Mutating a minibinder against a CYTH domain-containing protein

The target, a CYTH domain-containing protein from Porphyromonas cangingivalis: MGVEIERKFLLRDEAILSQAERVLTIRQGYIKKSSSLGVRIRVSDDKGFITIKGAKAEGSIVRAEYEYEIPVQDALELLSISGENVISKKRHHIRHDGMLWEVDVFEGDNEGLVLAEVELPDETADVSIPEWIGEEVTGSPEYYNSYLALHPYTTWDEKK

The starting binder, 83 residues long: SEERRREAEELLRRFEKLLEKVPDPEFRERTLREAREVLRKSEDAIAELQVVALKAGVKSGRLGEVVEMLNEFFADQEKRRRQ

Co-folded model of the target and the binder:
């Protein structure tokens, strides 16, 4: 259990994806929304998860997160309840200078979007930014998965 | 606020009713104690009660029922505010 601290970026060069150490097939949906709590259901390959994200402090990249593995059949049932706004993506694990980068290639309704995330050990951690990383979008709400579930990237008027 | 506290109390009541379906009396008692402490101490009791309920759903194998209870609770609170 802990506090999740991460930064999010667009990708400059997709060639790096071929160097992923691991690729996970992810489907996820959101079963409830409030200003202070996010509840996410995820199927990652053959495993199911429920993730409970707490309120994000104003002006901070810090957000509490609790994740529990659940039976994959329960996760699939819960995804069906979350409605038609299910995100599909492939998550690539790419290691750079000792840091794990999670590069998500979105599929279906969000096809064309690629987002990279790096988890930091603390809010002040200095991160070596790889050359294949583009514009930072940390804190930009349109790139939140919960937003993309309701406002798919393929429907955006202006894409970066 | 007083309204948010009343809403949290209603959520607790619904959760208590769901817990009656769980056969393990020690699990029910421990879980209910945790939920009541959240109501007493938390500035965001509704959010923390949701966490307690979802965790209990996972551990008891009743996650689907907890999710449905939460969805119904929020739908009802939204409807009441519009009236």
């Amino acid at each position: 259990m802990g506090v999740e601290i991460e930064r999010k970026f667009l990708l400059r060069d997709e060639a790096i994806l071929s160097q992923a150490e691991r690729v996970l097939t992810i489907r996820q949906g959101y079963i409830k929304k409030s200003s202070s709590l996010g509840v996410r259901i995820r199927v990652s390959d053959d495993k199911g998860f429920i993730t409970i994200k707490g309120a994000k402090a104003e002006g901070s990249i810090v957000r509490a997160e609790y994740e529990y593995e659940i039976p994959v059949q329960d996760a699939l049932e819960l995804l069906s309840i979350s409605g038609e706004n299910v995100i599909s993506k492939k998550r690539h694990h790419i290691r750079h200078d000792g840091m794990l980068w999670e590069v998500d290639v979105f599929e279906g309704d969000n096809e064309g979007l690629v987002l990279a995330e790096v988890e930091l050990p603390d809010e002040t951690a200095d991160v070596s930014i790889p050359e294949w990383i583009g514009e930072e979008v940390t804190g930009s709400p349109e790139y939140y998965n919960s937003y993309l579930a309701l406002h798919p990237y393929t429907t955006w008027d202006e894409k970066k | 606020s007083e309204e948010r506290r009343r809403e949290a109390e209603e959520l607790l009541r619904r959760f208590e009713k769901l817990l009656e379906k769980v056969p393990d009396p020690e699990f029910r008692e421990r879980t209910l104690r945790e939920a009541r402490e959240v109501l007493r101490k938390s500035e965001d009791a509704i959010a923390e009660l949701q966490v307690v309920a979802l965790k209990a759903g996972v551990k008891s194998g009743r996650l689907g029922e907890v999710v449905e209870m939460l969805n119904e609770f929020f739908a009802d609170q939204e409807k009441r505010r519009r009236q």

The site is a largely hydrophobic patch of target strands, including Ile31, Leu37, Ile50, Ile52, Tyr68 and Ile70, beside a helix bearing Leu78. From the binder's third helix, Gln50 lies against Leu37, Leu54 against Ile52, Lys55 against Tyr68 and Val58 against Ile70. From its fourth, Leu63 meets Ile50, Ile70 and Leu78, Val67 meets Ile31 and Leu78, and Phe74 rests on target Lys32.

All structures and binding effects here come from computation, not experiment. Each trial mutates the template, meaning the best design so far.

Trial 1 combines D44E and L63F, and ranks lower than the template. The variant has no reliable docked position. Binder Asp44, in a loop, only grazes target Ser36, whereas Leu63 fits among three aliphatic target side chains. A rigid aromatic ring may be too bulky there.

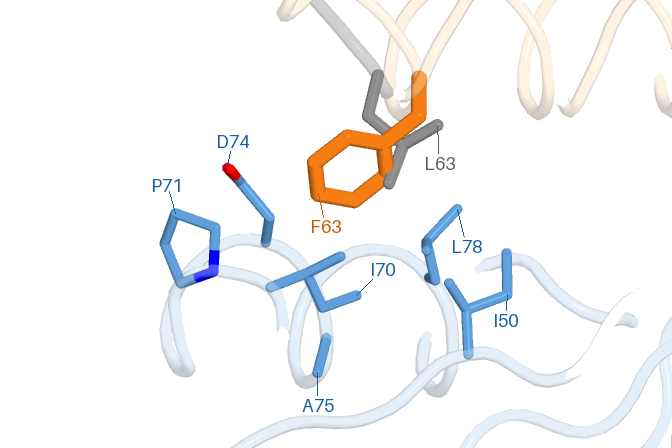
L63F near target Ile50, Ile70 and Leu78, with the old side chain gray, the new one orange and target residues blue. These views use one predicted model apiece and draw its polar contacts as dashes; the description keeps to bonds found in a majority of the models.

Trial 2, with Q50K, K55E and V58N, is predicted to bind more weakly, and its placement is uncertain. Asparagine offers a polar amide where valine covered target Ile70, a plausible cost. The charge changes beside target Leu37 and Tyr68 could also contribute.

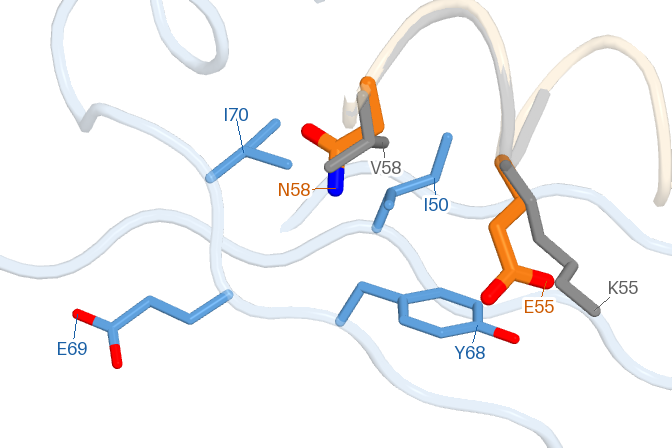
V58N and K55E near target Ile50, Tyr68 and Ile70, with the variant laid onto the template's pose.

I46A, A47F and Q50I together rank lower in trial 3. Binder Ile46 has no lasting target contact, and Ala47 just brushes target Ser36. Phenylalanine might crowd that loop, and a branched isoleucine may fit target Leu37 less well than flexible glutamine, but the model gives no dependable complex to check.

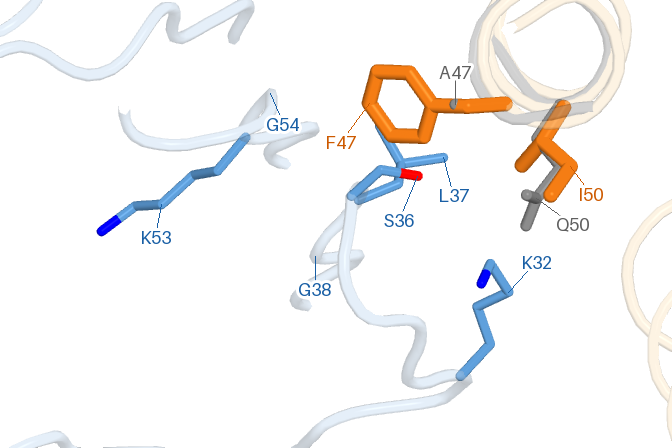
A47F and Q50I near target Lys32, Ser36 and Leu37, with the variant superposed on the template.

Trial 4 brings D44N, V51I and K55M, and predicted binding weakens. Two mutations remove binder charges, near target Ser36 and Tyr68, while the third enlarges a valine that only just reaches target Leu37 and Ile52. The docking becomes uncertain, and the old contacts do not reveal why.

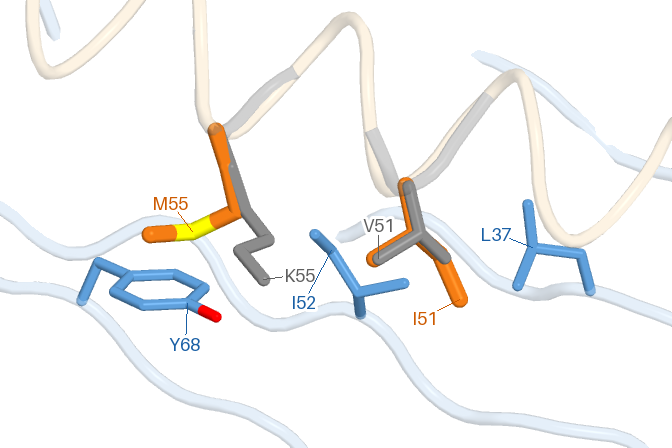
V51I and K55M near target Leu37, Ile52 and Tyr68, with the variant placed on the template's pose.

In trial 5, K55I with V58L ranks lower, with no well-defined binding mode. Both new side chains are hydrophobic, like the target's Tyr68 and Ile70 that the originals touch. Shape may therefore matter here: isoleucine lacks lysine's flexible reach, and leucine needs more room than valine.

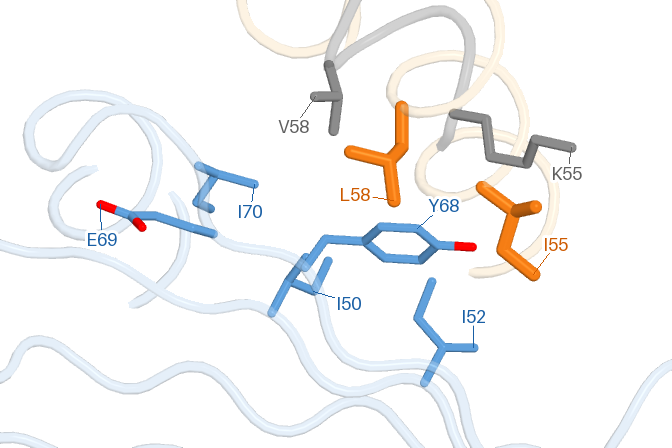
V58L and K55I near target Ile52, Tyr68 and Ile70.

Trial 6 makes Q50R, K55A and F74L, and is expected to bind more weakly. No convincing complex emerges. Alanine gives up the long chain that lay on target Tyr68, leucine offers target Lys32 less surface than phenylalanine did, and arginine brings a positive charge near that lysine. Any of these could hurt.

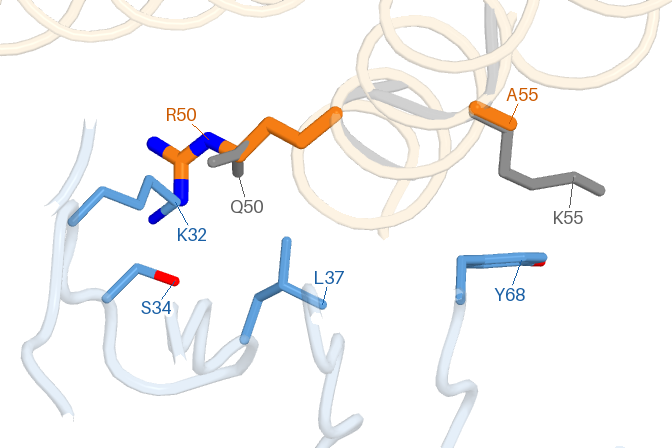
Q50R and K55A near target Lys32, Leu37 and Tyr68, with the variant overlaid on the template.

The combination of E48T, V51R and L63A ranks lower in trial 7 and cannot be placed with confidence. Binder Glu48 makes no regular target contact, so the other two are likelier causes. Arginine puts a charge by target Leu37 and Ile52, and alanine would leave a gap among target Ile50, Ile70 and Leu78.

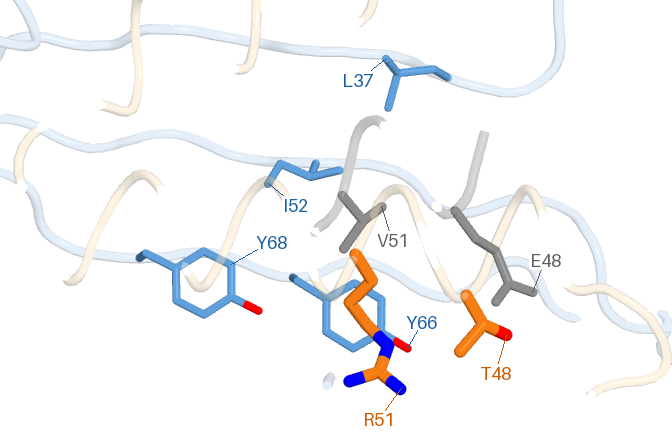
V51R and E48T near target Leu37, Ile52 and Tyr66.

Trial 8 introduces A47V, V51W and L54A, and the modelled binding is weaker, again without a settled orientation. Valine adds bulk near target Ser36. Alanine strips away the leucine covering target Ile52, and tryptophan, one helical turn away, may be the wrong size or shape to replace it.

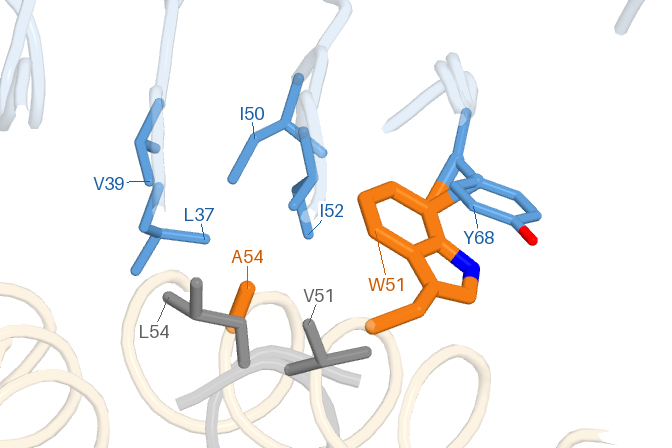
V51W and L54A near target Leu37, Val39 and Ile52.

D44E and K55E, in trial 9, leave the rank about unchanged, so the starting design remains the template. Binder Glu44 skims target Lys33 and Ser34 in place of Ser36, and Glu55 leans on target Ile52 in place of Tyr68. Position 55 evidently need not be positive. That both mutations are tolerated here points toward L63F in trial 1, and Q50K or V58N in trial 2, as the liabilities.

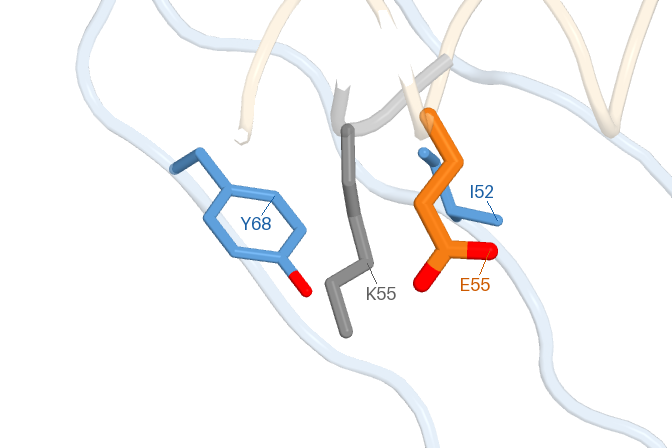
K55E near target Ile52 and Tyr68.

Trial 10 pairs K55P with F74D and is predicted to bind more weakly, with no trustworthy docking. Proline removes the contact with target Tyr68 and, lacking a backbone amide hydrogen, probably disturbs the third helix. Aspartate could complement target Lys32, but its own effect cannot be separated here.

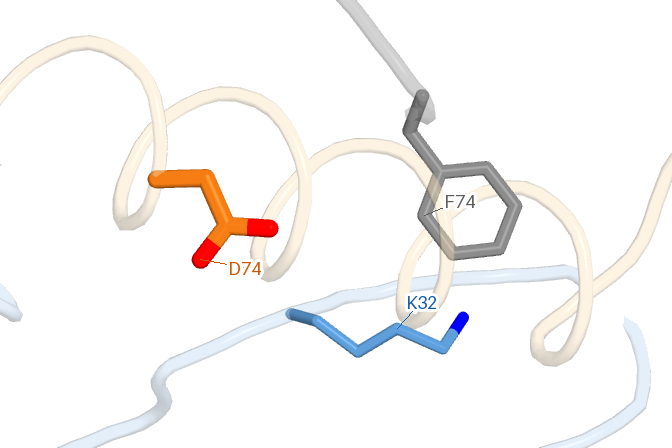
F74D near target Lys32, with the variant laid onto the template's pose.

Trial 11 pairs V51I with F74D and ranks far higher, becoming the new template. Where valine only grazed target Leu37 and Ile52, binder Ile51 packs against both and reaches Tyr66, which binder Lys55 now touches too. Binder Asp74 trades an aromatic contact with target Lys32 for a salt bridge. Fuller packing and a matched charge both seem useful, though neither is tested alone. Each mutation also appeared in a lower-ranked variant, in trials 4 and 10, where its companions may have masked a benefit.

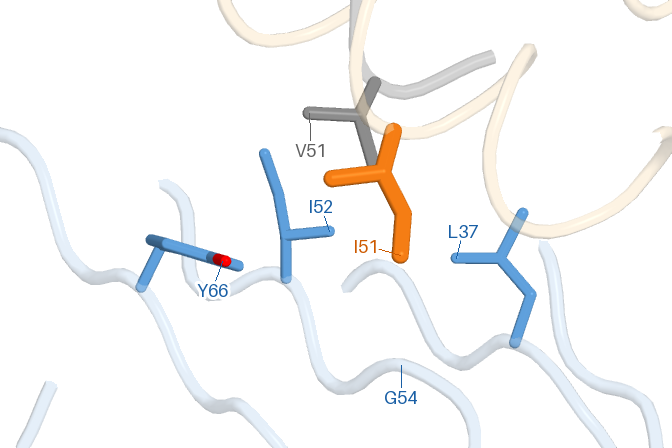
V51I near target Leu37, Ile52 and Tyr66.

With E26A and G64V, trial 12 ranks about level with the template and is not carried forward. Binder position 26, in the second helix, has no persistent contact either way. Gly64 scarcely reaches target Leu78, while valine nestles against target Asp74, Glu77 and Leu78, and binder Asn71 gains a hydrogen bond to target Ser82. However, binder Glu68 now sits close to target Glu77, and their repulsion may offset the added contacts.

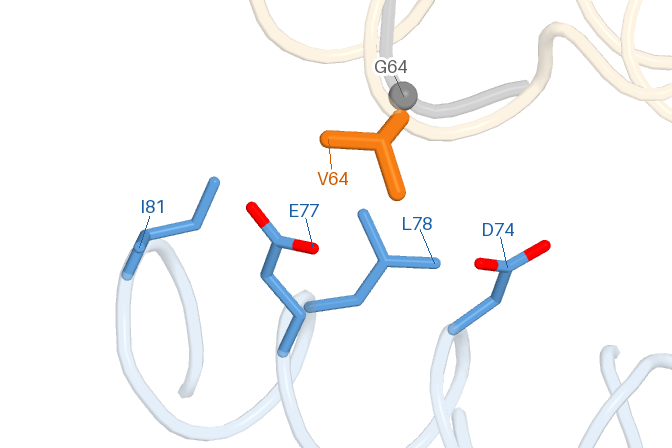
G64V near target Asp74, Glu77 and Leu78.

Trial 13 makes D44S, K55N and D74F, and is predicted to bind far more weakly. The binder shifts on the target. Its Ser44 loses the template's hydrogen bond to target Ser36 and just skims Glu77 and Ile81. Asn55 leaves target Tyr66 and Tyr68 to touch Lys33 and hydrogen-bond to Ser34. Phe74, unable to keep the salt bridge, lands on target Tyr68, Ile70, Pro71 and Asp74.

Although binder Leu54 picks up target Leu37, Ile51 loses both Leu37 and Ile52, and Gln50 loses a hydrogen bond it makes to target Lys32 in the template. The polar contacts may help hold the binder in register, but all three mutations share the result.

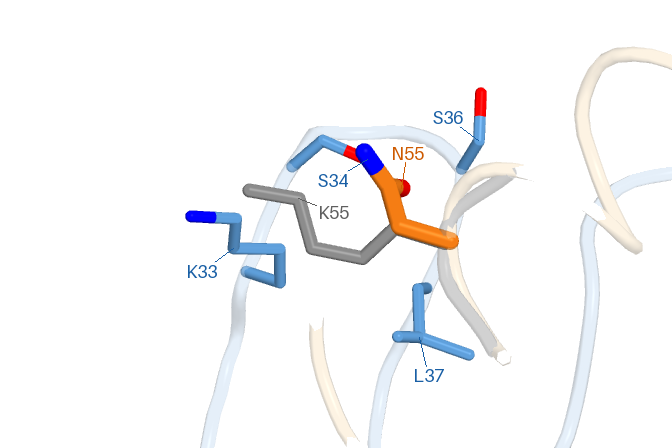
K55N near target Lys33, Ser34 and Ser36, with the template laid onto the variant's pose.

G64V, N71L and K79R, in trial 14, are predicted to bind more tightly, and all three enter the template. Binder Val64 again meets target Asp74, Glu77 and Leu78. Leu71 covers target Ile31, where asparagine had no stable contact, and position 79 engages the target as neither lysine nor arginine. The gain comes despite binder Glu68 approaching target Glu77 and binder Asp44 losing its hydrogen bond to target Ser36. Since G64V brought no gain in trial 12, the new hydrophobic contact from Leu71 is the likeliest explanation, alone or together with Val64.

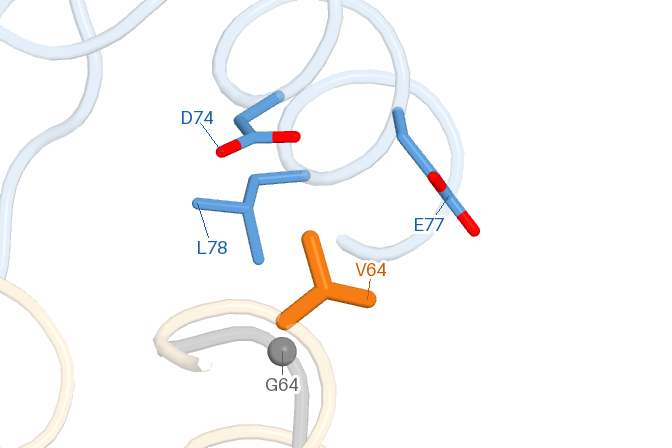
G64V near target Asp74, Glu77 and Leu78.

Trial 15, with Q50Y, V58M and L63V, ranks lower and is set aside. Binder Tyr50 lies against target Lys32 and Leu37 but lacks glutamine's hydrogen bond. Met58 adds target Ile50 to valine's contacts with Tyr68 and Ile70, and binder Leu54 gains target Val39. The shorter Val63, though, lets go of target Ile50, Ile70 and Leu78 and rests on target Asp74. Binder Ile51 also loses target Tyr66, and Lys55 loses both tyrosines. These losses appear to outweigh the additions.

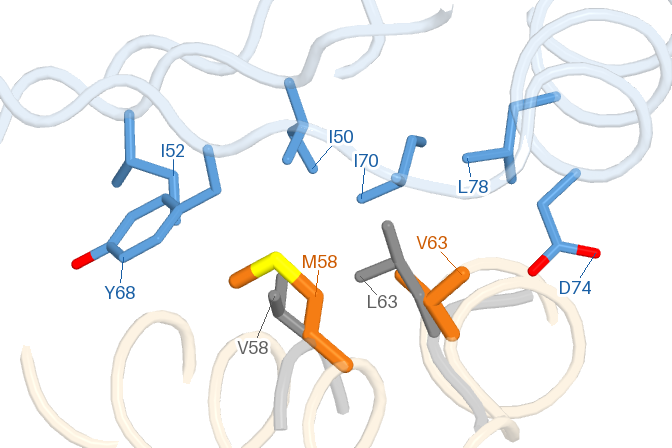
V58M and L63V near target Ile50, Tyr68, Ile70, Asp74 and Leu78.

The best design overall is that of trial 14, carrying V51I, G64V, N71L, F74D and K79R. It ranks far higher than the start, and its interface is predicted with confidence.

Its sequence: SEERRREAEELLRRFEKLLEKVPDPEFRERTLREAREVLRKSEDAIAELQIVALKAGVKSGRLVEVVEMLLEFDADQERRRRQ

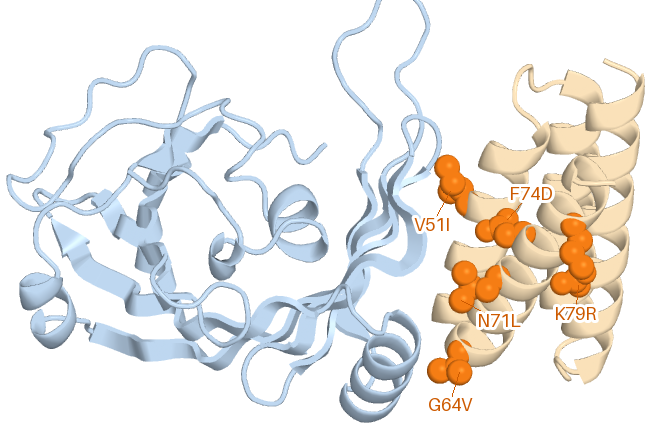
The whole final complex, with the target pale blue, the binder pale orange and side chains that differ from the start as orange spheres.

The predictions favor a binder that covers this target's hydrophobic patch with medium-sized aliphatic side chains. On the binder's third helix, that means Ile51 against target Leu37, Ile52 and Tyr66, Leu54 against Ile52, and Val58 against Tyr68 and Ile70. On the fourth, it means Leu63 among target Ile50, Ile70 and Leu78, with Val67 and Leu71 over Ile31. Val64 fits against the target helix but shows no clear benefit of its own. At the edge, the favored arrangement gives target Lys32 two partners, an acid at binder position 74 and a hydrogen-bonding glutamine at 50, while the long chain of binder Lys55 lies on the target's tyrosines.

The predictions argue against resizing binder Val58 or Leu63, shrinking Leu54, placing arginine or tryptophan at 51, or putting proline into the third helix, although each was tried only alongside other mutations. The closeness of binder Glu68 to target Glu77 remains a possible cost that no trial addresses.